# Changing a nanobody's interface with a chagasin domain protein

The target was a proteinase inhibitor I42 chagasin domain-containing protein from unclassified Spirochaetota: MEKTDAIQLKGMTNVTAAIGDEFVYSGVVHGSVGFTMSYQFDGDPAIEMTGETLEYFHPEKMKAGMKGADEATLTWKFKAVAAGKVTVHFIKEYRFKEESRETIKIIVK

The starting binder was a 126-residue nanobody: DVQLVESGGGLVQAGGSLRVSCAASGRTYSIAYTGWFRQAPGKEREFVAAITLILGSTYYADSVKGRFTISRDSAKNTVYLQMNSLKPEDTAVYYCAASDRYSLFGYRNERFYDYWGQGTQVTVSS

Predicted starting complex, target first:
Amino acid sequence: MEKTDAIQLKGMTNVTAAIGDEFVYSGVVHGSVGFTMSYQFDGDPAIEMTGETLEYFHPEKMKAGMKGADEATLTWKFKAVAAGKVTVHFIKEYRFKEESRETIKIIVK
Amino acid sequence: DVQLVESGGGLVQAGGSLRVSCAASGRTYSIAYTGWFRQAPGKEREFVAAITLILGSTYYADSVKGRFTISRDSAKNTVYLQMNSLKPEDTAVYYCAASDRYSLFGYRNERFYDYWGQGTQVTVSS
């Protein structure tokens, strides 16, 4: 198998990558309570999101429709699609107001 | 740094169709969502539809599902709202809005959107 593992972005500040490289970022969200996550690109159009998944901590409670049971891990996948320099900000919010961010500079060659 | 201009509003008979357009200019690469909101006289502005510009996912308010279709033309940086089977209750100023932040949860909330057009009037007569 010639595929490389996706680059885990959490905790990084600077990443050098090649076109075709894949990246992942995960964070915990709890939408019914107002804890959400967003991302923002700034710079060159070098990366694109390719996937988004939610993994609920309590999927049985979600199936039952229990209020507040929607705490989950949100995972985003990205791919390097062109050479360039892009900064990505991962922003943790409470009720759509920023609480913190993680900023990662990516150079795609 | 992002400018949005709506067009295509007008007067239409109930049961008719109308397409409104939202042309974006400026720093358009970073736009993650484009949404449509509407405000009728004496009412709060409400969510109508949104489209993600990366994955192309679409979202609709329940009141317009099956009647309205949001779509995009990436070459023209333009998002469209096709409105079919129009009702007098659809009469409103329709606003285009955009966010340069992507969030799975924020597309219905006008606070999520940082850029707004001037609005275009849609009037549906009975």

The site lay mostly on target strands, around Thr36 to Asp42 and Met49 to Leu54, extending to Trp76, Glu93 and the loop residue Phe96. The nanobody approached mainly through CDR3, assisted by CDR1 and CDR2. Numbering is sequential along each chain, and every change is in the binder.

All structures and outcomes were computed, with no confirmation by experiment.

## Round 1: p.Gly106Leu

On this prediction, p.Gly106Leu would make binding stronger. In CDR3, glycine had only grazed target Phe96, whereas leucine lay against target Thr36, Glu93 and Phe96. The added nonpolar surface probably outweighed the packing lost at binder Tyr29. This became the working design.

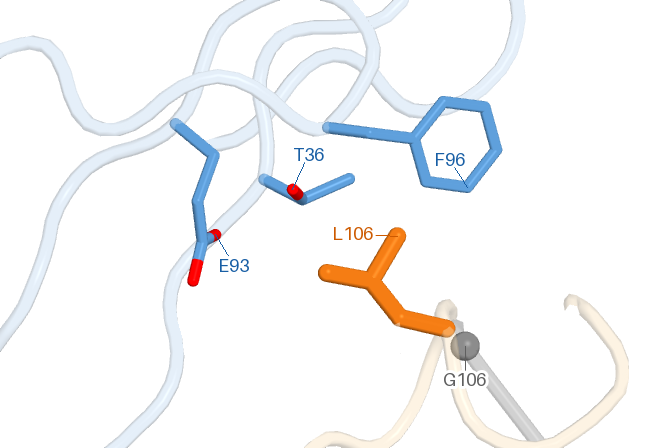
The p.Gly106Leu change beside target Thr36, Glu93 and Phe96, with the old side chain gray, the new one orange and target residues blue. Only one of the repeated predictions is pictured each time, with dashes for its possible hydrogen bonds; some don't hold up in repeat predictions, and the text doesn't count them.

## Round 2: p.Ile54Pro + p.Asp100Thr

The affinity of p.Ile54Pro + p.Asp100Thr was estimated to be higher than the working design's. Proline kept isoleucine's CDR2 contact with target Met49. In CDR3, threonine hydrogen-bonded to target Gln40, which aspartate by then merely touched. That bond or a stiffer CDR2 might have helped, and both changes were kept.

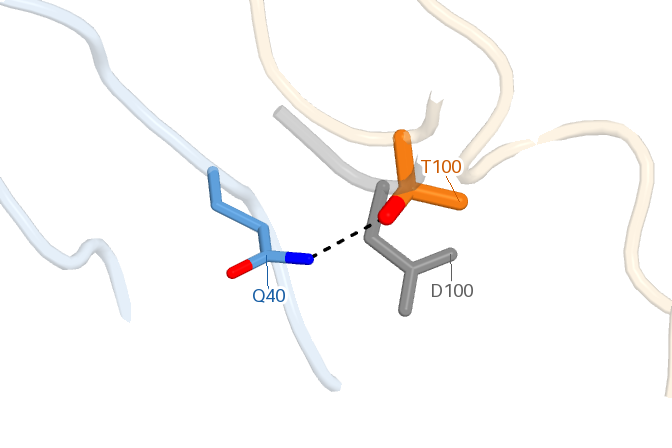
The p.Asp100Thr change beside target Gln40.

## Round 3: p.Tyr102Met + p.Phe105His

I'd call p.Tyr102Met + p.Phe105His a heavy loser for predicted binding. Methionine preserved CDR3's backbone hydrogen bond to target Tyr39 and its packing on Tyr39 and Met49, but lost tyrosine's contacts with target Glu52 and Trp76. Histidine, though more polar, kept phenylalanine's target partners, Val29, Gly31 and Thr36. I suspect position 102, but the pair was dropped without being separated.

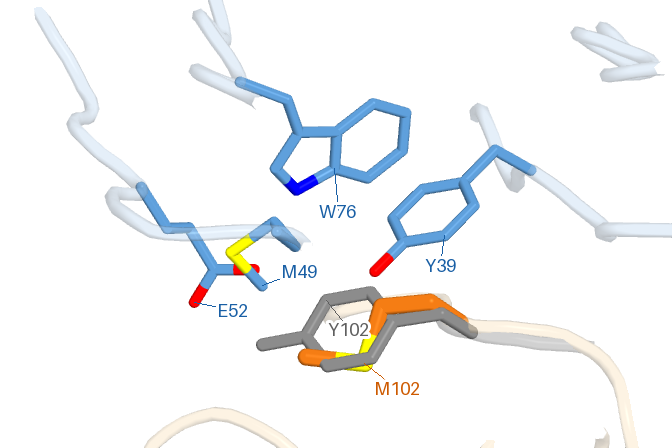
The p.Tyr102Met change among target Tyr39, Met49, Glu52 and Trp76.

## Round 4: p.Tyr102Phe

The computed outcome of p.Tyr102Phe was a large loss of binding. The ring retained all its packing partners and the backbone bond held, but the hydrogen bond to target Glu52 disappeared. Since only a hydroxyl had been removed, that bond seemed crucial. Tyrosine stayed.

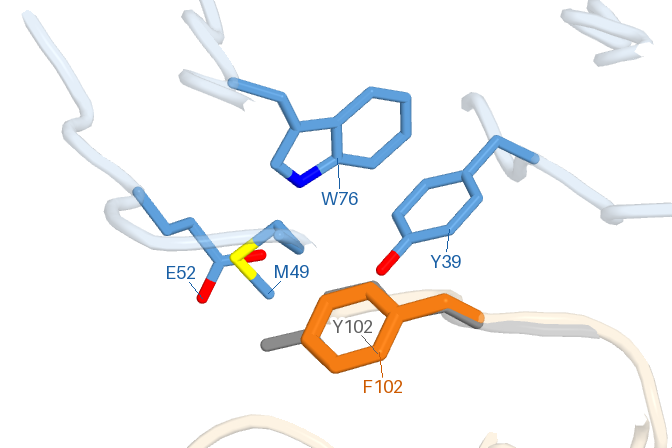
The p.Tyr102Phe change among target Tyr39, Met49, Glu52 and Trp76.

## Round 5: p.Phe112Asn

Applied to the working design, p.Phe112Asn was binding-neutral in the model. This CDR3 phenylalanine had only brushed target Phe96, and asparagine found no stable partner. The position appeared peripheral, and the change was not kept.

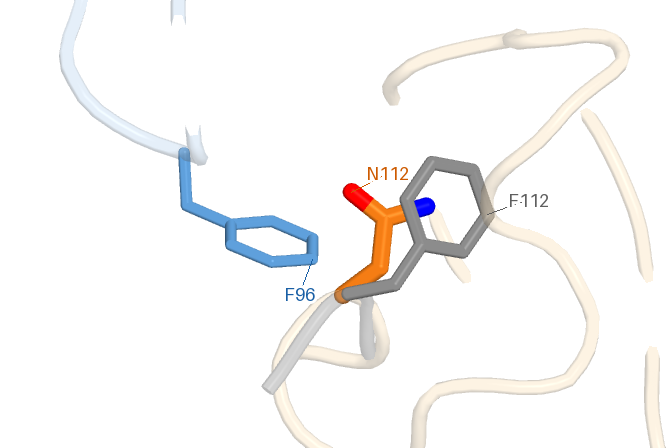
The p.Phe112Asn change near target Phe96.

## Round 6: p.Tyr102Arg + p.Leu104Gln + p.Asn109Thr

By this prediction, p.Tyr102Arg + p.Leu104Gln + p.Asn109Thr would weaken binding. Arginine formed a salt bridge with target Glu52. Glutamine hydrogen-bonded to the same residue but lost leucine's contact with target Leu74, while threonine stayed against target Phe96. The new polar contacts perhaps failed to repay the missing ring and leucine, and the set was dropped.

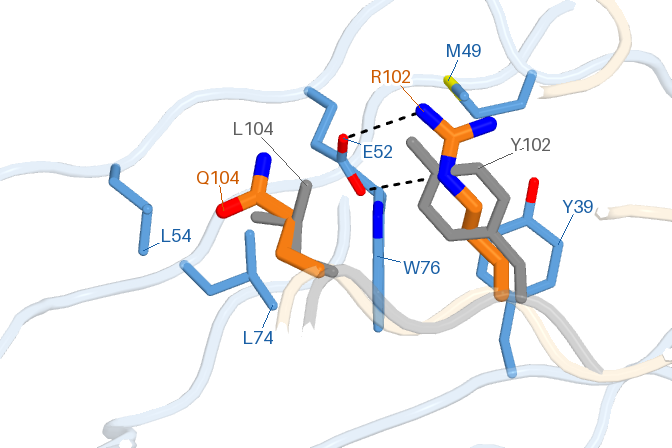
The p.Tyr102Arg and p.Leu104Gln changes among target Tyr39, Met49, Glu52, Leu54, Leu74 and Trp76.

## Round 7: p.Ala32Glu

The p.Ala32Glu variant's estimated affinity exceeded the working design's. This CDR1 alanine had made no lasting contact, while glutamate reached target Tyr39, packing against it and forming a hydrogen bond. A carboxylate suits a tyrosine hydroxyl, which plausibly explained the gain. The change was carried forward.

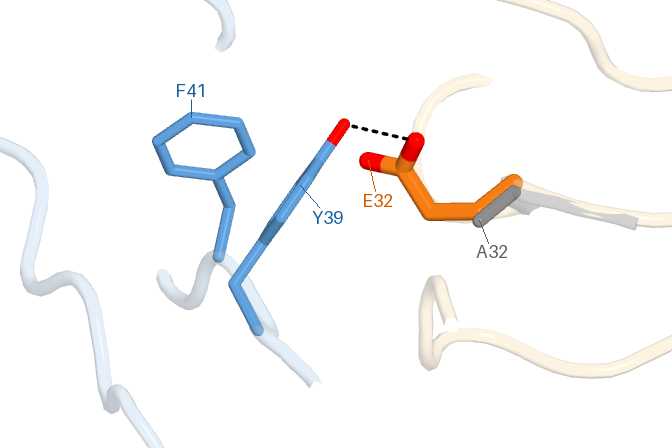
The p.Ala32Glu change near target Tyr39 and Phe41.

## Round 8: p.Leu104Asp + p.Leu106Asp + p.Arg111Leu

I'd count p.Leu104Asp + p.Leu106Asp + p.Arg111Leu a severe loser for predicted binding. No reliable placement emerged, so new contacts could not be read. Leu104 had rested on target Glu52 and Leu54, Leu106 on Thr36 and Phe96, and Arg111 on Phe96. Aspartates would probably suit these partly nonpolar, partly acidic surfaces poorly. None was retained.

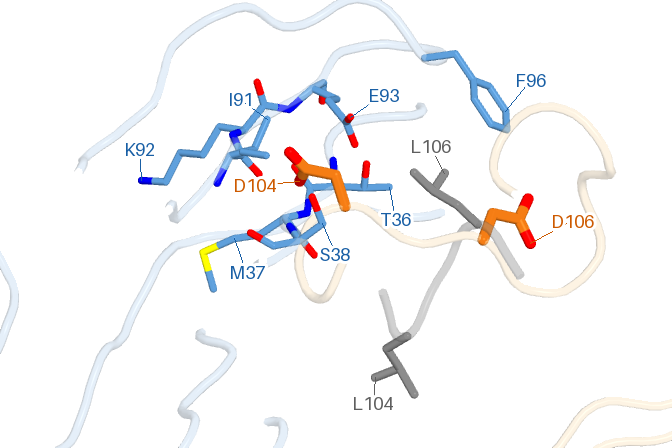
The p.Leu104Asp and p.Leu106Asp changes laid onto the earlier design's pose, with target Thr36, Ser38, Glu93 and Phe96 among the residues drawn.

## Round 9: p.Glu32Gln + p.Leu55Met + p.Tyr102Arg

The modelled result of p.Glu32Gln + p.Leu55Met + p.Tyr102Arg was a steep loss of binding. Glutamine preserved the contacts with target Tyr39, and methionine in CDR2 held target Met49 but lost Thr50. Arginine again paired with target Glu52, apparently a poor substitute for tyrosine, although the blame could be shared. The set was discarded.

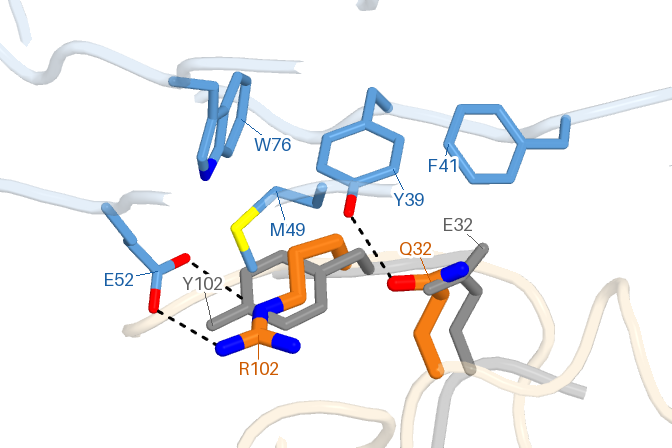
The p.Tyr102Arg and p.Glu32Gln changes among target Tyr39, Phe41, Met49, Glu52 and Trp76.

## Round 10: p.Leu104Ile

On the working design, p.Leu104Ile was predicted to be neutral for binding. Isoleucine stayed on target Leu54 and exchanged target Glu52 for Leu74, seemingly an even trade between similar hydrophobic side chains. Leucine remained.

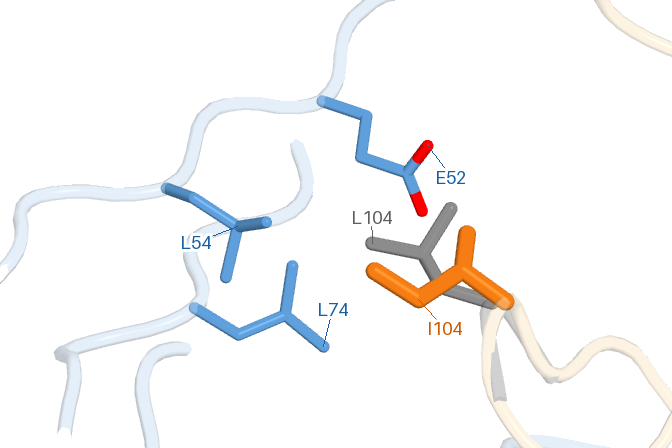
The p.Leu104Ile change beside target Glu52, Leu54 and Leu74.

## Round 11: p.Asn109Ser

On this prediction, p.Asn109Ser would leave binding about the same. Serine touched target Phe96 as asparagine had, suggesting that this CDR3 contact did not need the amide. The working design was unchanged.

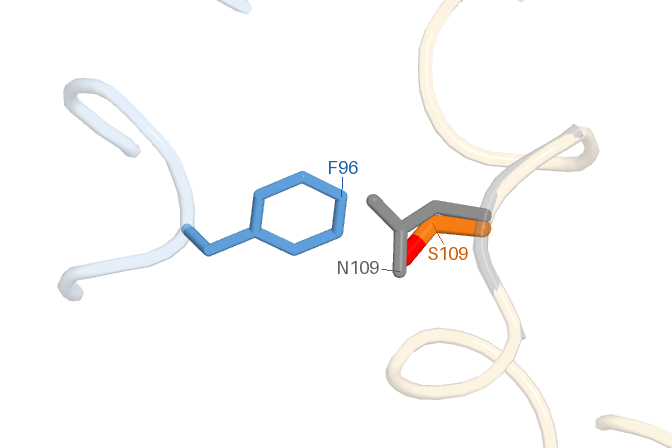
The p.Asn109Ser change beside target Phe96.

## Round 12: p.Tyr102Arg + p.Leu104Tyr

The affinity of p.Tyr102Arg + p.Leu104Tyr was estimated to be far below the working design's. Arginine bridged to target Glu52 but lost target Met49, and binder Arg101 lost its salt bridge to target Glu93. Tyrosine at 104 added target Leu74, yet a ring there apparently could not make up for removing the one at 102. Neither change was kept.

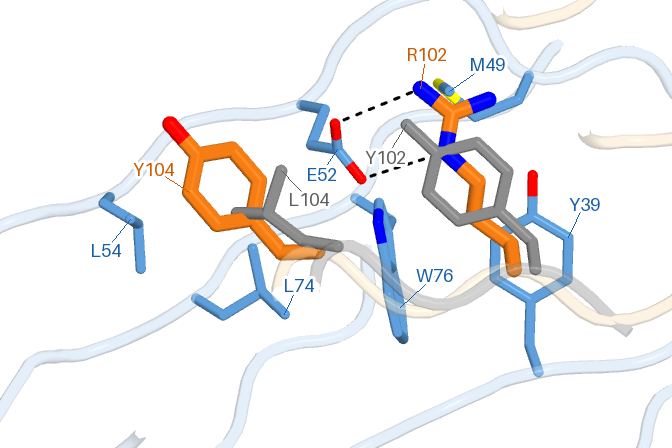
The p.Tyr102Arg and p.Leu104Tyr changes among target Tyr39, Met49, Glu52, Leu54, Leu74 and Trp76.

## Round 13: p.Leu55Ser

I'd call p.Leu55Ser a major loser for modelled binding. Leucine had covered target Met49 and Thr50, and the small, polar serine held neither. Binder Pro54 also left Met49, and binder Glu32 left target Tyr39, so leucine probably braced this whole side of the interface. It stayed.

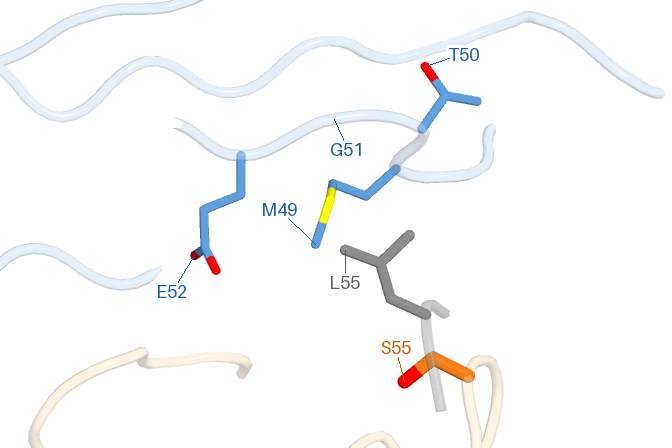
The p.Leu55Ser change beside target Met49, Thr50, Gly51 and Glu52.

## Round 14: p.Leu104Pro

The predicted outcome of p.Leu104Pro was no real change in binding. Proline kept target Glu52 and traded target Leu54 for Leu74, while binder Ser103 gained a hydrogen bond to the backbone of target Met37. Position 104 seemed tolerant of different nonpolar shapes, but proline was not adopted.

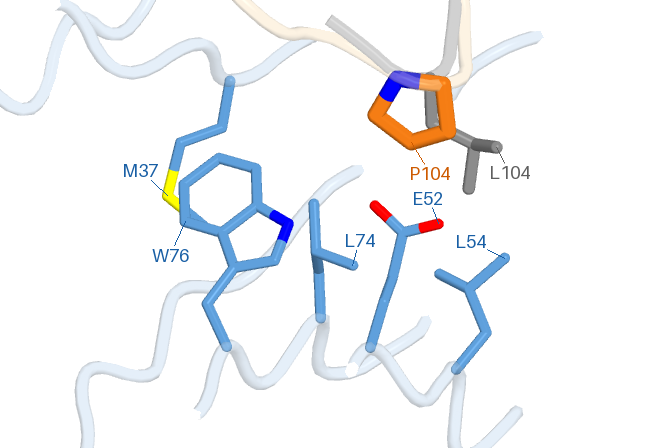
The p.Leu104Pro change among target Met37, Glu52, Leu54, Leu74 and Trp76.

## Round 15: p.Pro54Asn + p.Leu55Gly + p.Leu106Ala

Applied to the working design, p.Pro54Asn + p.Leu55Gly + p.Leu106Ala strongly disfavored computed binding. CDR2 let go of target Met49 and Thr50, alanine fell short of target Thr36 and Phe96, and binder Glu32 again lost target Tyr39. Stripping nonpolar bulk from both patches was the likely cause, and the set was dropped.

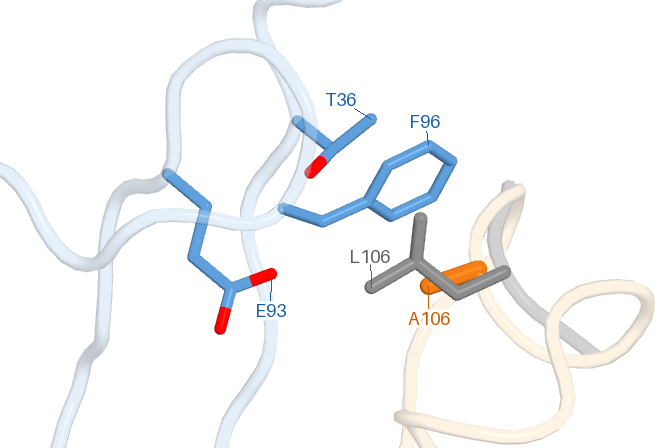
The p.Leu106Ala change beside target Thr36, Glu93 and Phe96.

## Round 16: p.Pro54Ala + p.Tyr102Asp + p.Arg111Tyr

By this prediction, p.Pro54Ala + p.Tyr102Asp + p.Arg111Tyr would make binding much weaker. The complex was too uncertain to show what replaced proline's contact with target Met49 or arginine's with target Phe96. I'd suspect the aspartate, which removed tyrosine's ring and would bring negative charge near target Glu52. All were discarded.

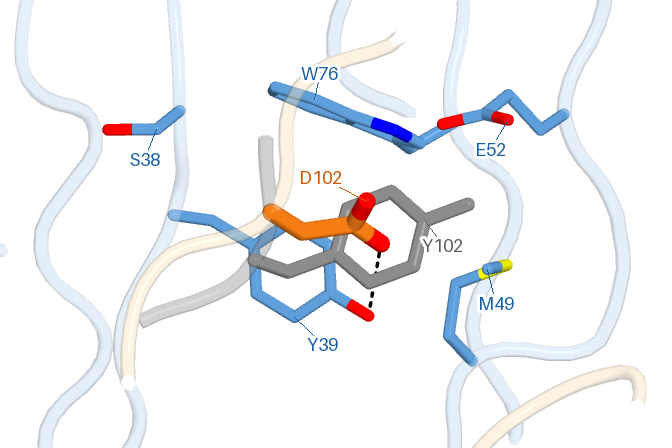
The p.Tyr102Asp change among target Ser38, Tyr39, Met49, Glu52 and Trp76.

## Round 17: p.Tyr33Met + p.Leu104Ile + p.Asn109Ser

The p.Tyr33Met + p.Leu104Ile + p.Asn109Ser variant had a higher estimated affinity than the working design. Neither residue at 33, in CDR1, held a steady contact, and isoleucine and serine, each neutral alone, kept their predecessors' partners. Binder Leu55 gained target Gly51, but other contacts vanished, including binder Leu106's with target Thr36. The contacts did not explain the gain. All three changes were carried forward.

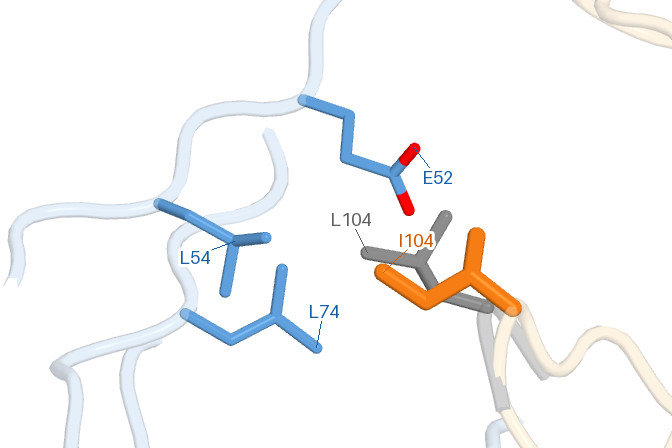
The p.Leu104Ile change beside target Glu52, Leu54 and Leu74.

## Round 18: p.Thr100His + p.Tyr102Ile + p.Phe105His

I'd judge p.Thr100His + p.Tyr102Ile + p.Phe105His a heavy loser for predicted binding. His100 touched target Gln40 without threonine's hydrogen bond, and His105 kept phenylalanine's partners. Ile102 held target Tyr39 but lost Met49, Glu52 and Trp76, probably the greatest cost given round 4. None was kept.

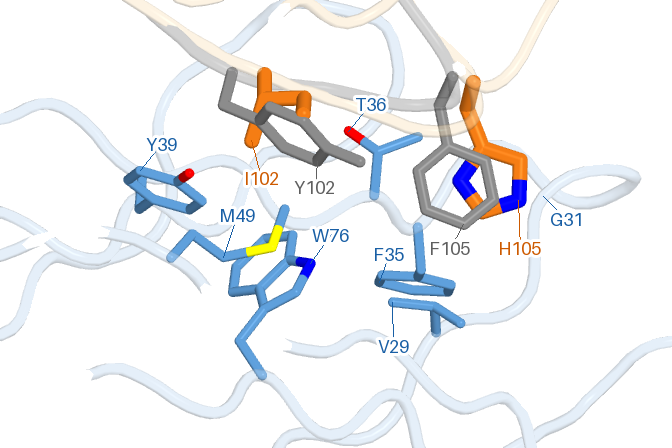
The p.Tyr102Ile and p.Phe105His changes among target Val29, Gly31, Thr36, Tyr39, Met49 and Trp76.

## The final design and what the target favored

The best design came from round 17, with a confidently modelled interface and predicted binding far stronger than the start's. It carried p.Ala32Glu + p.Tyr33Met + p.Ile54Pro + p.Asp100Thr + p.Leu104Ile + p.Gly106Leu + p.Asn109Ser.

Its sequence was: DVQLVESGGGLVQAGGSLRVSCAASGRTYSIEMTGWFRQAPGKEREFVAAITLPLGSTYYADSVKGRFTISRDSAKNTVYLQMNSLKPEDTAVYYCAASTRYSIFLYRSERFYDYWGQGTQVTVSS

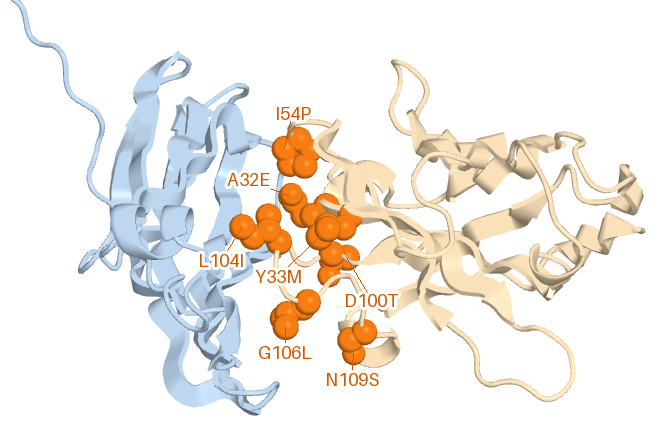
The whole final complex, with the target pale blue, the binder pale orange and side chains that differ from the start as orange spheres.

Above all, the predictions favored tyrosine at binder position 102, its backbone bonded to target Tyr39, its ring among Tyr39, Met49 and Trp76, and its hydroxyl on Glu52. They also favored leucine at 55 over target Met49 and Thr50, leucine at 106 against target Phe96, and glutamate at 32 reaching target Tyr39.

The supporting contacts were binder Thr100 with target Gln40, Arg101 with target Glu93, Pro54 with target Met49, and Phe105 with target Val29, Gly31 and Thr36, though none was tested alone. Position 104 accepted leucine, isoleucine or proline, while 109 and 112 tolerated small polar replacements.

The predictions argued against replacing binder Tyr102, even with phenylalanine, and against small side chains at 55. Less certainly, since these changes came in groups, they discouraged shrinking Leu106 or placing aspartate at 102, 104 or 106.